# Fitting an antibody to a Panacea domain

An arginine sits in an otherwise acidic stretch of loop, with a glutamate on one side and an aspartate and another glutamate on the other. It belongs to our target, an antitoxin SocA-like Panacea domain-containing protein from Lactobacillaceae. The site around it includes a second loop, bearing a tryptophan and a tyrosine, and several helical surfaces.

The target sequence: MSMMELSKHVLNVGRNCGVTNLQLQKVMYFTLKDYLKDEGESEFIEKLYDKPFETWQYGPVVPDLYYRYSGNGSMTINDEGKYNNKYSIFDKAIKKYLSEDVFELVERSHQEKFWKEHQGENQERDEYTLDDIIGE

The starting binder, an antibody Fv: VH: EVKLVESGGGLVQPGGSLSLSCAASGFDFDDYTETWVRQPPGKALEWLALINTKLLGGTTEYSASVKGRFTISRDNSQSILYLQMNALRAEDSATYYCTRDNDLAPPAHYWGQGTTLTVSS VL: DIQMTQSPASLSVSVGETVTITCRATKNIRGDLAWYQQKQGRSPQLLVYAASYLADGVPSRFSGSGSGTQFSLRINSLQSEDFGNYYCQHDYNYPKTFGGGTKLEIK

Nothing here is measured in a lab: the structures are computed, and each effect is called from a model's assessment of the interface. Residues are numbered sequentially along each chain, without a standard antibody scheme. Each design is made from, and compared with, the best sequence so far, which we call the parent sequence.

## The light-chain loops

The first design combines light-chain D32->G and Y53->M, and the pair is predicted to be harmful. In the parent sequence, light-chain D32 in CDR-L1 forms a salt bridge with target R125, the arginine in the acidic loop, while light-chain Y53 in CDR-L2 rests against target Y67. Glycine has no side chain to offer the arginine, and methionine replaces a flat ring with a flexible chain. The model cannot place this design with confidence, so its contacts are unknown and neither mutation can be singled out. Both are dropped.

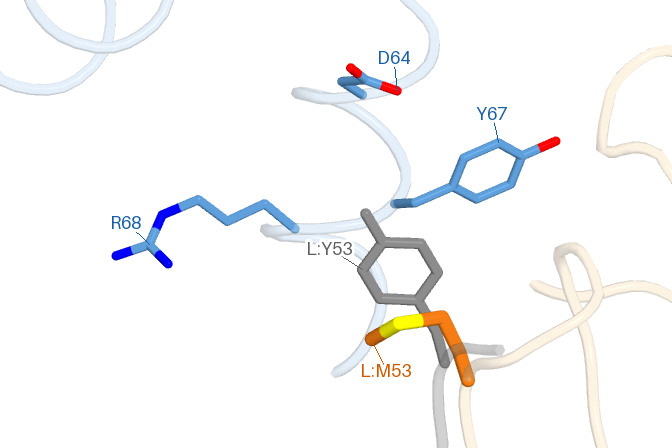
Light-chain Y53->M near target D64, Y67 and R68, with the old side chain in gray, the new one in orange and target residues in blue. Each close-up shows one of several predicted models, with close polar atoms joined by dashes; the discussion ignores those that don't recur across predictions.

Light-chain Y94->H, in CDR-L3, is predicted to be harmless, leaving the design about level with the parent sequence. The tyrosine lies against target N122 and Q123 and hydrogen bonds to Q123. The smaller histidine only grazes those residues. Since so little changes overall, the tyrosine's hydrogen bond is probably not a major support. The parent sequence stays as it is.

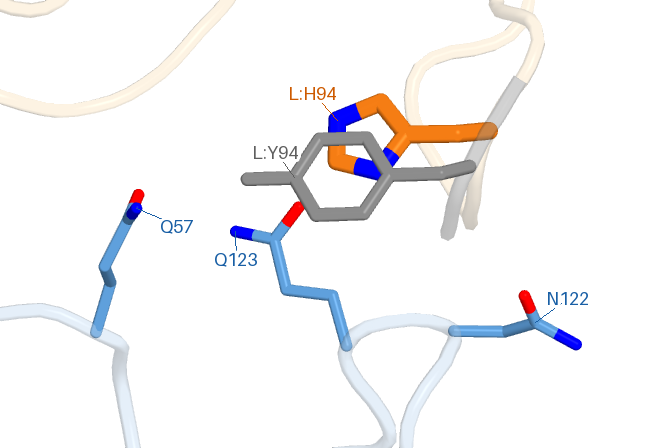
Light-chain Y94->H beside target Q57, N122 and Q123.

Next come light-chain Y92->R and Y94->L, which together are predicted to be helpful. Light-chain Y92 simply leans on target E124. Arginine forms a salt bridge with that glutamate and a hydrogen bond to the backbone of target R125, although it also brings its positive charge close to that of R125. Light-chain L94 keeps the packing against target N122 and Q123, and its backbone hydrogen bonds to the backbone of N122. Nearby, light-chain D91 gains a backbone hydrogen bond to target R125.

A plausible reading is that CDR-L3 now matches the target loop better in both charge and backbone shape, though the credit cannot be divided between the mutations. Both enter the parent sequence.

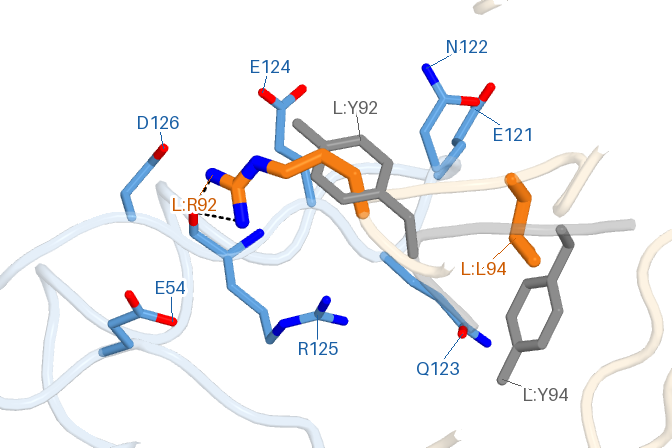
Light-chain Y94->L and Y92->R with target E54 and the loop from E121 to D126.

Reversing the new charge with light-chain R92->E is predicted to be harmful. The salt bridge to target E124 and the hydrogen bond to the R125 backbone disappear, and the glutamate is left brushing target Q123. An acid might seem a natural neighbor for target R125, but that arginine is flanked by E124 and D126. From this position, the loop's negative charge appears to matter more. Light-chain R92 stays.

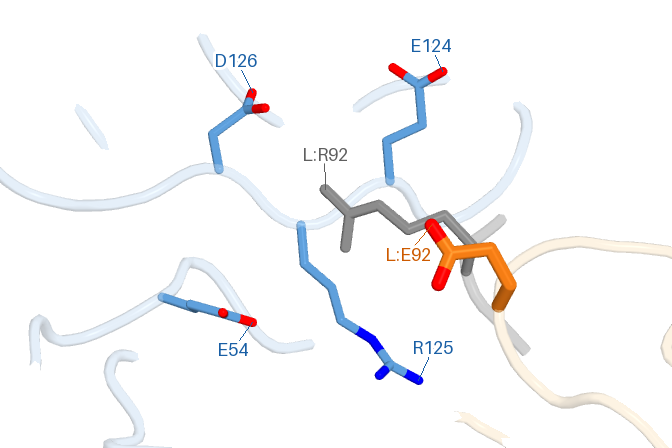
Light-chain R92->E shown with target E54, E124, R125 and D126.

## CDR-H2 and the helix carrying target F103

Heavy-chain L55->Y is predicted to be harmless, with no real gain or loss. In the parent sequence, this CDR-H2 leucine sits against target Y58, F103 and E107, a surface of aromatic rings edged by a glutamate. Tyrosine keeps only the contact with F103. Its ring may make up for some of the lost packing, but the leucine is retained.

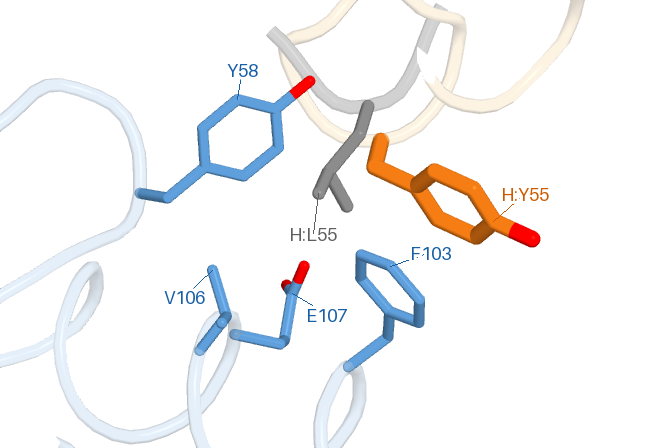
Heavy-chain L55->Y facing target Y58, F103, V106 and E107.

For heavy-chain L55->F, the prediction is strongly helpful. Phenylalanine keeps the leucine's contacts with target Y58, F103 and E107, and also reaches V106. Across the interface, light-chain R30 gains a salt bridge with target E127.

Phenylalanine differs from tyrosine only in lacking a hydroxyl. The likely explanation is that this largely nonpolar patch welcomes a broad ring but has no comfortable place for a polar tip, which would need room and a hydrogen-bonding partner. Heavy-chain F55 joins the parent sequence.

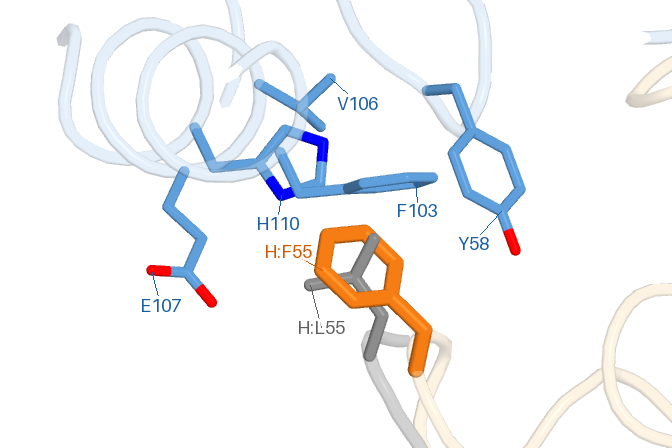
Heavy-chain L55->F facing target Y58, F103, V106, E107 and H110.

The same mutation one position along, heavy-chain L56->F, is predicted to be harmful. The leucine lies against target Q57 and Y58. Phenylalanine keeps both and extends to target H110, so the contacts alone do not explain the decline. The larger, stiffer side chain may fit less easily, a reminder that touching more of the target need not improve a design. Heavy-chain L56 is kept.

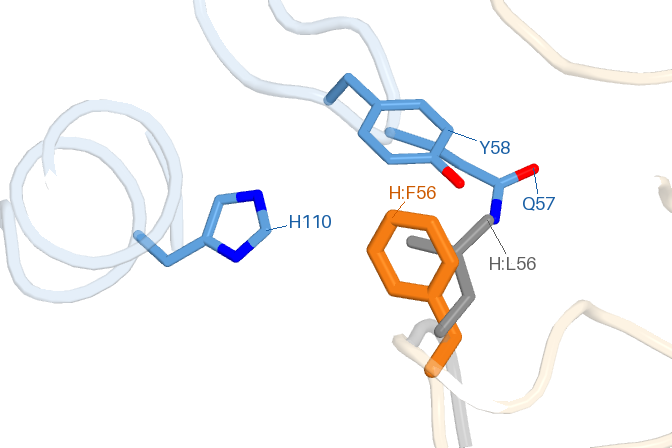
Heavy-chain L56->F near target Q57, Y58 and H110.

## The surfaces around target Y67 and F103

Light-chain Y49->L, a framework mutation just before CDR-L2, is also predicted to be harmful. In the current parent sequence, the tyrosine packs against target Y67 and hydrogen bonds to target S70. Leucine still meets Y67 but has no hydroxyl for the serine. Farther away, light-chain N93 loses its hydrogen bond to target E124. This spot seems to suit a side chain that offers both a ring and a polar end, and the tyrosine remains.

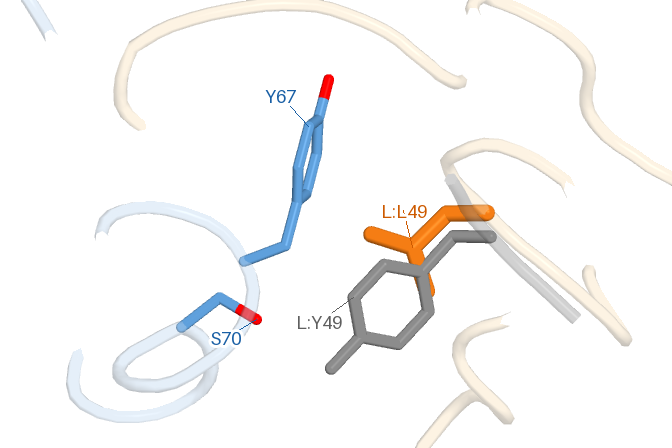
Light-chain Y49->L next to target Y67 and S70.

A design carrying heavy-chain F55->N and A105->V is predicted to be severely harmful. Asparagine holds no lasting contact with the target, giving up the phenylalanine's packing on Y58, F103, V106 and E107. In CDR-H3, heavy-chain A105 hardly reaches target Y66, whereas valine settles against both W56 and Y66. Losing the ring is the natural suspect, given what it contributed earlier. The valine is not tested alone, however, and could be either easing or adding to the damage. Neither mutation is kept.

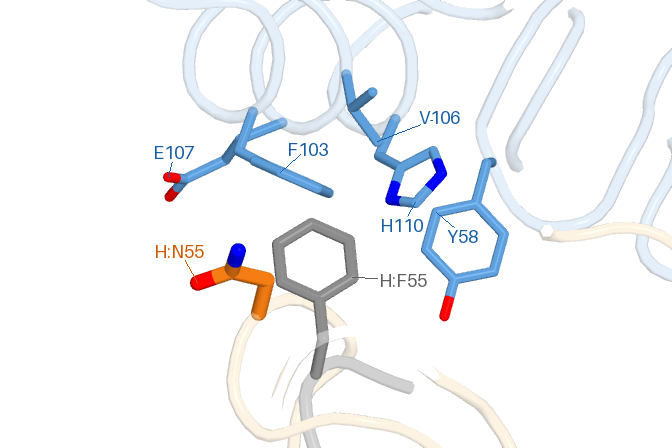
Heavy-chain F55->N with target Y58, F103, V106, E107 and H110.

Changing light-chain Y49->I and Y53->H together is predicted to be harmful. Isoleucine stays against target Y67 but, like leucine, loses the hydrogen bond to S70. Histidine preserves what light-chain Y53 does in the parent sequence, hydrogen bonding to target D64 and packing on Y67. Elsewhere, heavy-chain D103 picks up contact with target Y66, and light-chain N93 again lets go of its hydrogen bond to target E124. The resemblance to light-chain Y49->L points toward position 49, without clearing the histidine. Both tyrosines stay.

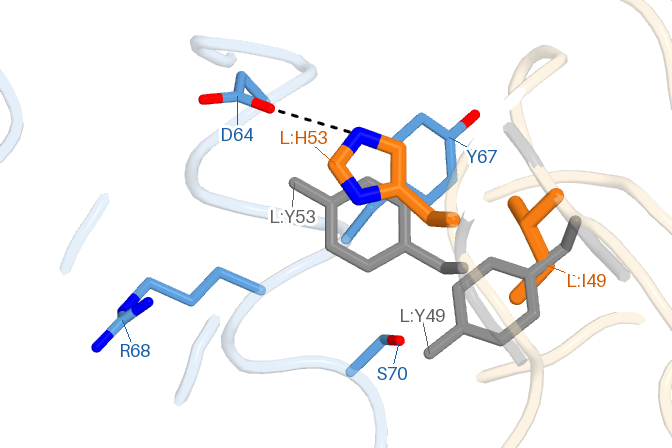
Light-chain Y53->H and Y49->I around target D64, Y67, R68 and S70.

Heavy-chain F55->K is predicted to be very harmful. Lysine might be expected to pair with target E107, but it makes no such salt bridge and retains only the phenylalanine's contact with F103. Heavy-chain Y32 gains a hydrogen bond to target S74, while light-chain R30 loses its packing and salt bridge with target E127, and light-chain N93 its hydrogen bond to target E124. A thin, charged side chain appears to be a poor cover for this nonpolar patch, so the phenylalanine remains.

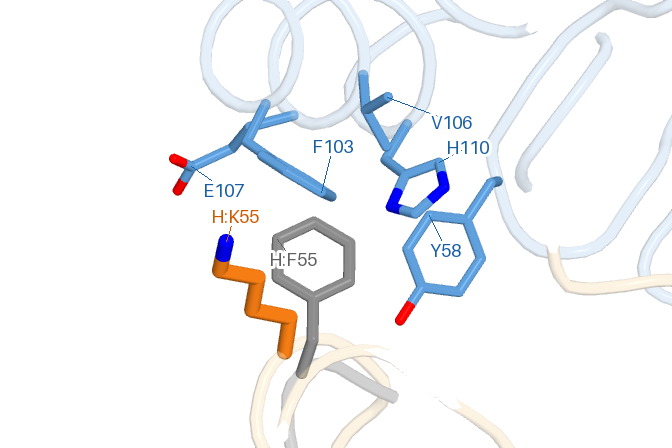
Heavy-chain F55->K set against target Y58, F103, V106, E107 and H110.

## The acidic loop and the loop around target W56

Light-chain N93->D barely alters the side chain's shape, yet it is predicted to be strongly harmful. The asparagine in CDR-L3 lies against target N122 and E124 and hydrogen bonds to E124. Aspartate keeps the packing but replaces a hydrogen-bond donor with a negative charge beside the glutamate. Neighboring light-chain R92 loses its salt bridge with target E124 as well. Repulsion probably unsettles both interactions, and the mutation is discarded.

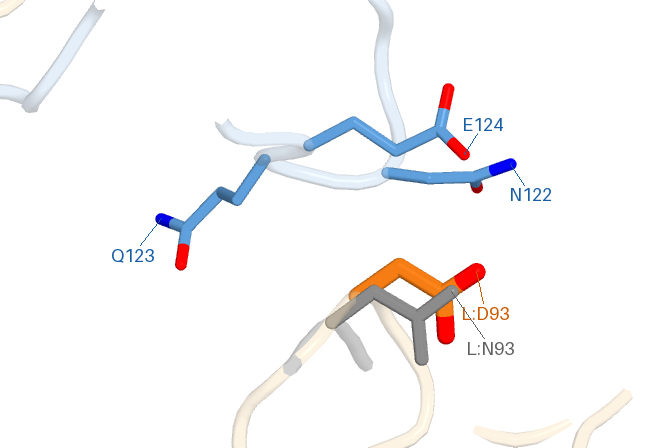
Light-chain N93->D alongside target N122, Q123 and E124.

Heavy-chain T53->S, in CDR-H2, is likewise predicted to be very harmful. The threonine hydrogen bonds to target Y58, whereas serine bonds to Q57 instead. New hydrogen bonds appear from the heavy-chain D31 backbone to target Y58, from heavy-chain T33 to target Q57, and from heavy-chain N52 to target Q123. Meanwhile, heavy-chain F55 comes away from target E107, heavy-chain L56 comes away from target Y58, and light-chain N93 loses its hydrogen bond to target E124.

Threonine's methyl group may help hold CDR-H2 in the shape that seats its hydrophobic residues, something the new hydrogen bonds evidently do not replace. The parent sequence keeps its threonine.

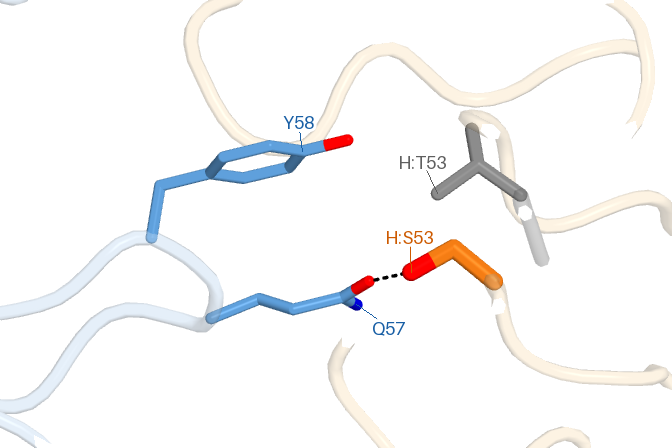
Heavy-chain T53->S beside target Q57 and Y58.

Pairing light-chain D32->F with L94->Y gives a design in which the combined change is predicted to be severely harmful. Phenylalanine trades the aspartate's salt bridge with target R125 for packing against W56, Y67 and R125. The restored light-chain Y94 touches and hydrogen bonds to target Q123, but the leucine's packing and backbone pairing with target N122 are gone.

Light-chain R30 also releases target E127, the hydrogen bond from light-chain R92 shifts from the backbone of target R125 to that of E124, and heavy-chain Y32 gains one to target S74. The fit along the acidic loop seems disturbed, but either mutation could be responsible. Both are left behind.

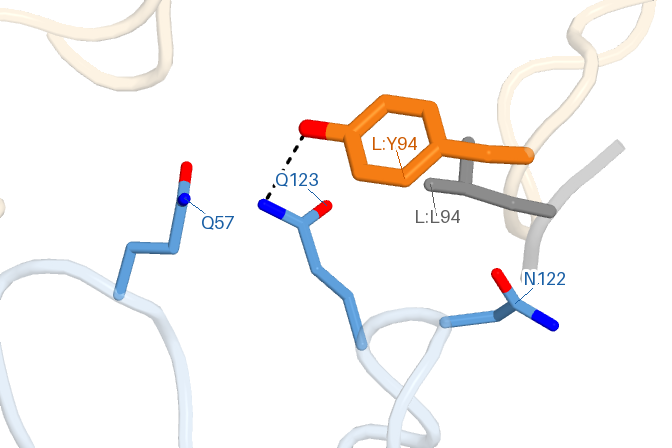
Light-chain L94->Y with target Q57, N122 and Q123.

On its own, light-chain D32->Y is predicted to be helpful. The salt bridge with target R125 gives way to a tyrosine that packs against target E54, W56 and R125 and hydrogen bonds to E54 and W56. Heavy-chain D103 now meets target W56 and Q57 and hydrogen bonds to the Q57 backbone. Light-chain R92 no longer has its charge close to that of target R125, though light-chain N93 loses contact with target N122.

Tyrosine plausibly suits this mixed surface because its ring can lie against tryptophan and arginine while its hydroxyl finds polar partners. Phenylalanine lacks that hydroxyl, but it was tested with a second mutation, so the comparison is only suggestive. Light-chain Y32 is carried forward.

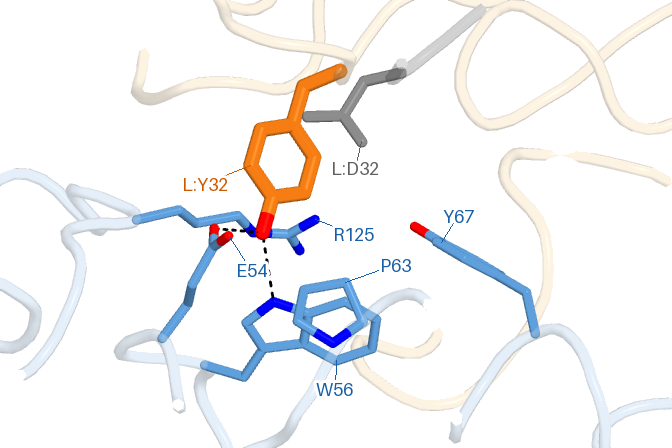
Light-chain D32->Y among target E54, W56, P63, Y67 and R125.

## The whole interface

The best design overall carries heavy-chain L55->F and light-chain D32->Y, Y92->R and Y94->L. It is predicted to be far better than the starting antibody, and the model is confident in its interface.

The final sequence: VH: EVKLVESGGGLVQPGGSLSLSCAASGFDFDDYTETWVRQPPGKALEWLALINTKFLGGTTEYSASVKGRFTISRDNSQSILYLQMNALRAEDSATYYCTRDNDLAPPAHYWGQGTTLTVSS VL: DIQMTQSPASLSVSVGETVTITCRATKNIRGYLAWYQQKQGRSPQLLVYAASYLADGVPSRFSGSGSGTQFSLRINSLQSEDFGNYYCQHDRNLPKTFGGGTKLEIK

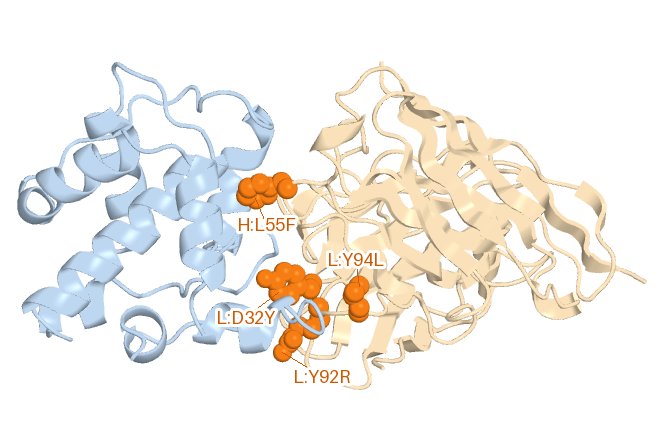
The final complex, with the target in pale blue, the binder in pale orange and side chains that differ from the start as orange spheres.

On the heavy-chain side, the predictions favor a nonpolar aromatic ring at position 55, covering target Y58, F103, V106 and E107. Tyrosine there is no better than leucine, and lysine is much worse. The ring is best accompanied by heavy-chain T53 and L56 rather than serine and phenylalanine. Heavy-chain N52 bonds to target Q57 and heavy-chain L104 packs against target L22, Y58 and Y66, though neither position is tested.

Along the acidic loop, the predictions favor arginine at light-chain 92, a neutral hydrogen-bond donor at 93 and, in combination with that arginine, leucine at 94. Acids at light-chain 92 or 93 are to be avoided. Target R125 still finds salt-bridge partners in light-chain D91 and heavy-chain D103, while light-chain R30 pairs with target E54.

Where the target mixes rings with polar groups, the predictions favor tyrosine: at light-chain 32 against target E54, W56 and R125, and at light-chain 49, where aliphatic replacements fare worse, alongside light-chain Y53 against target Y67.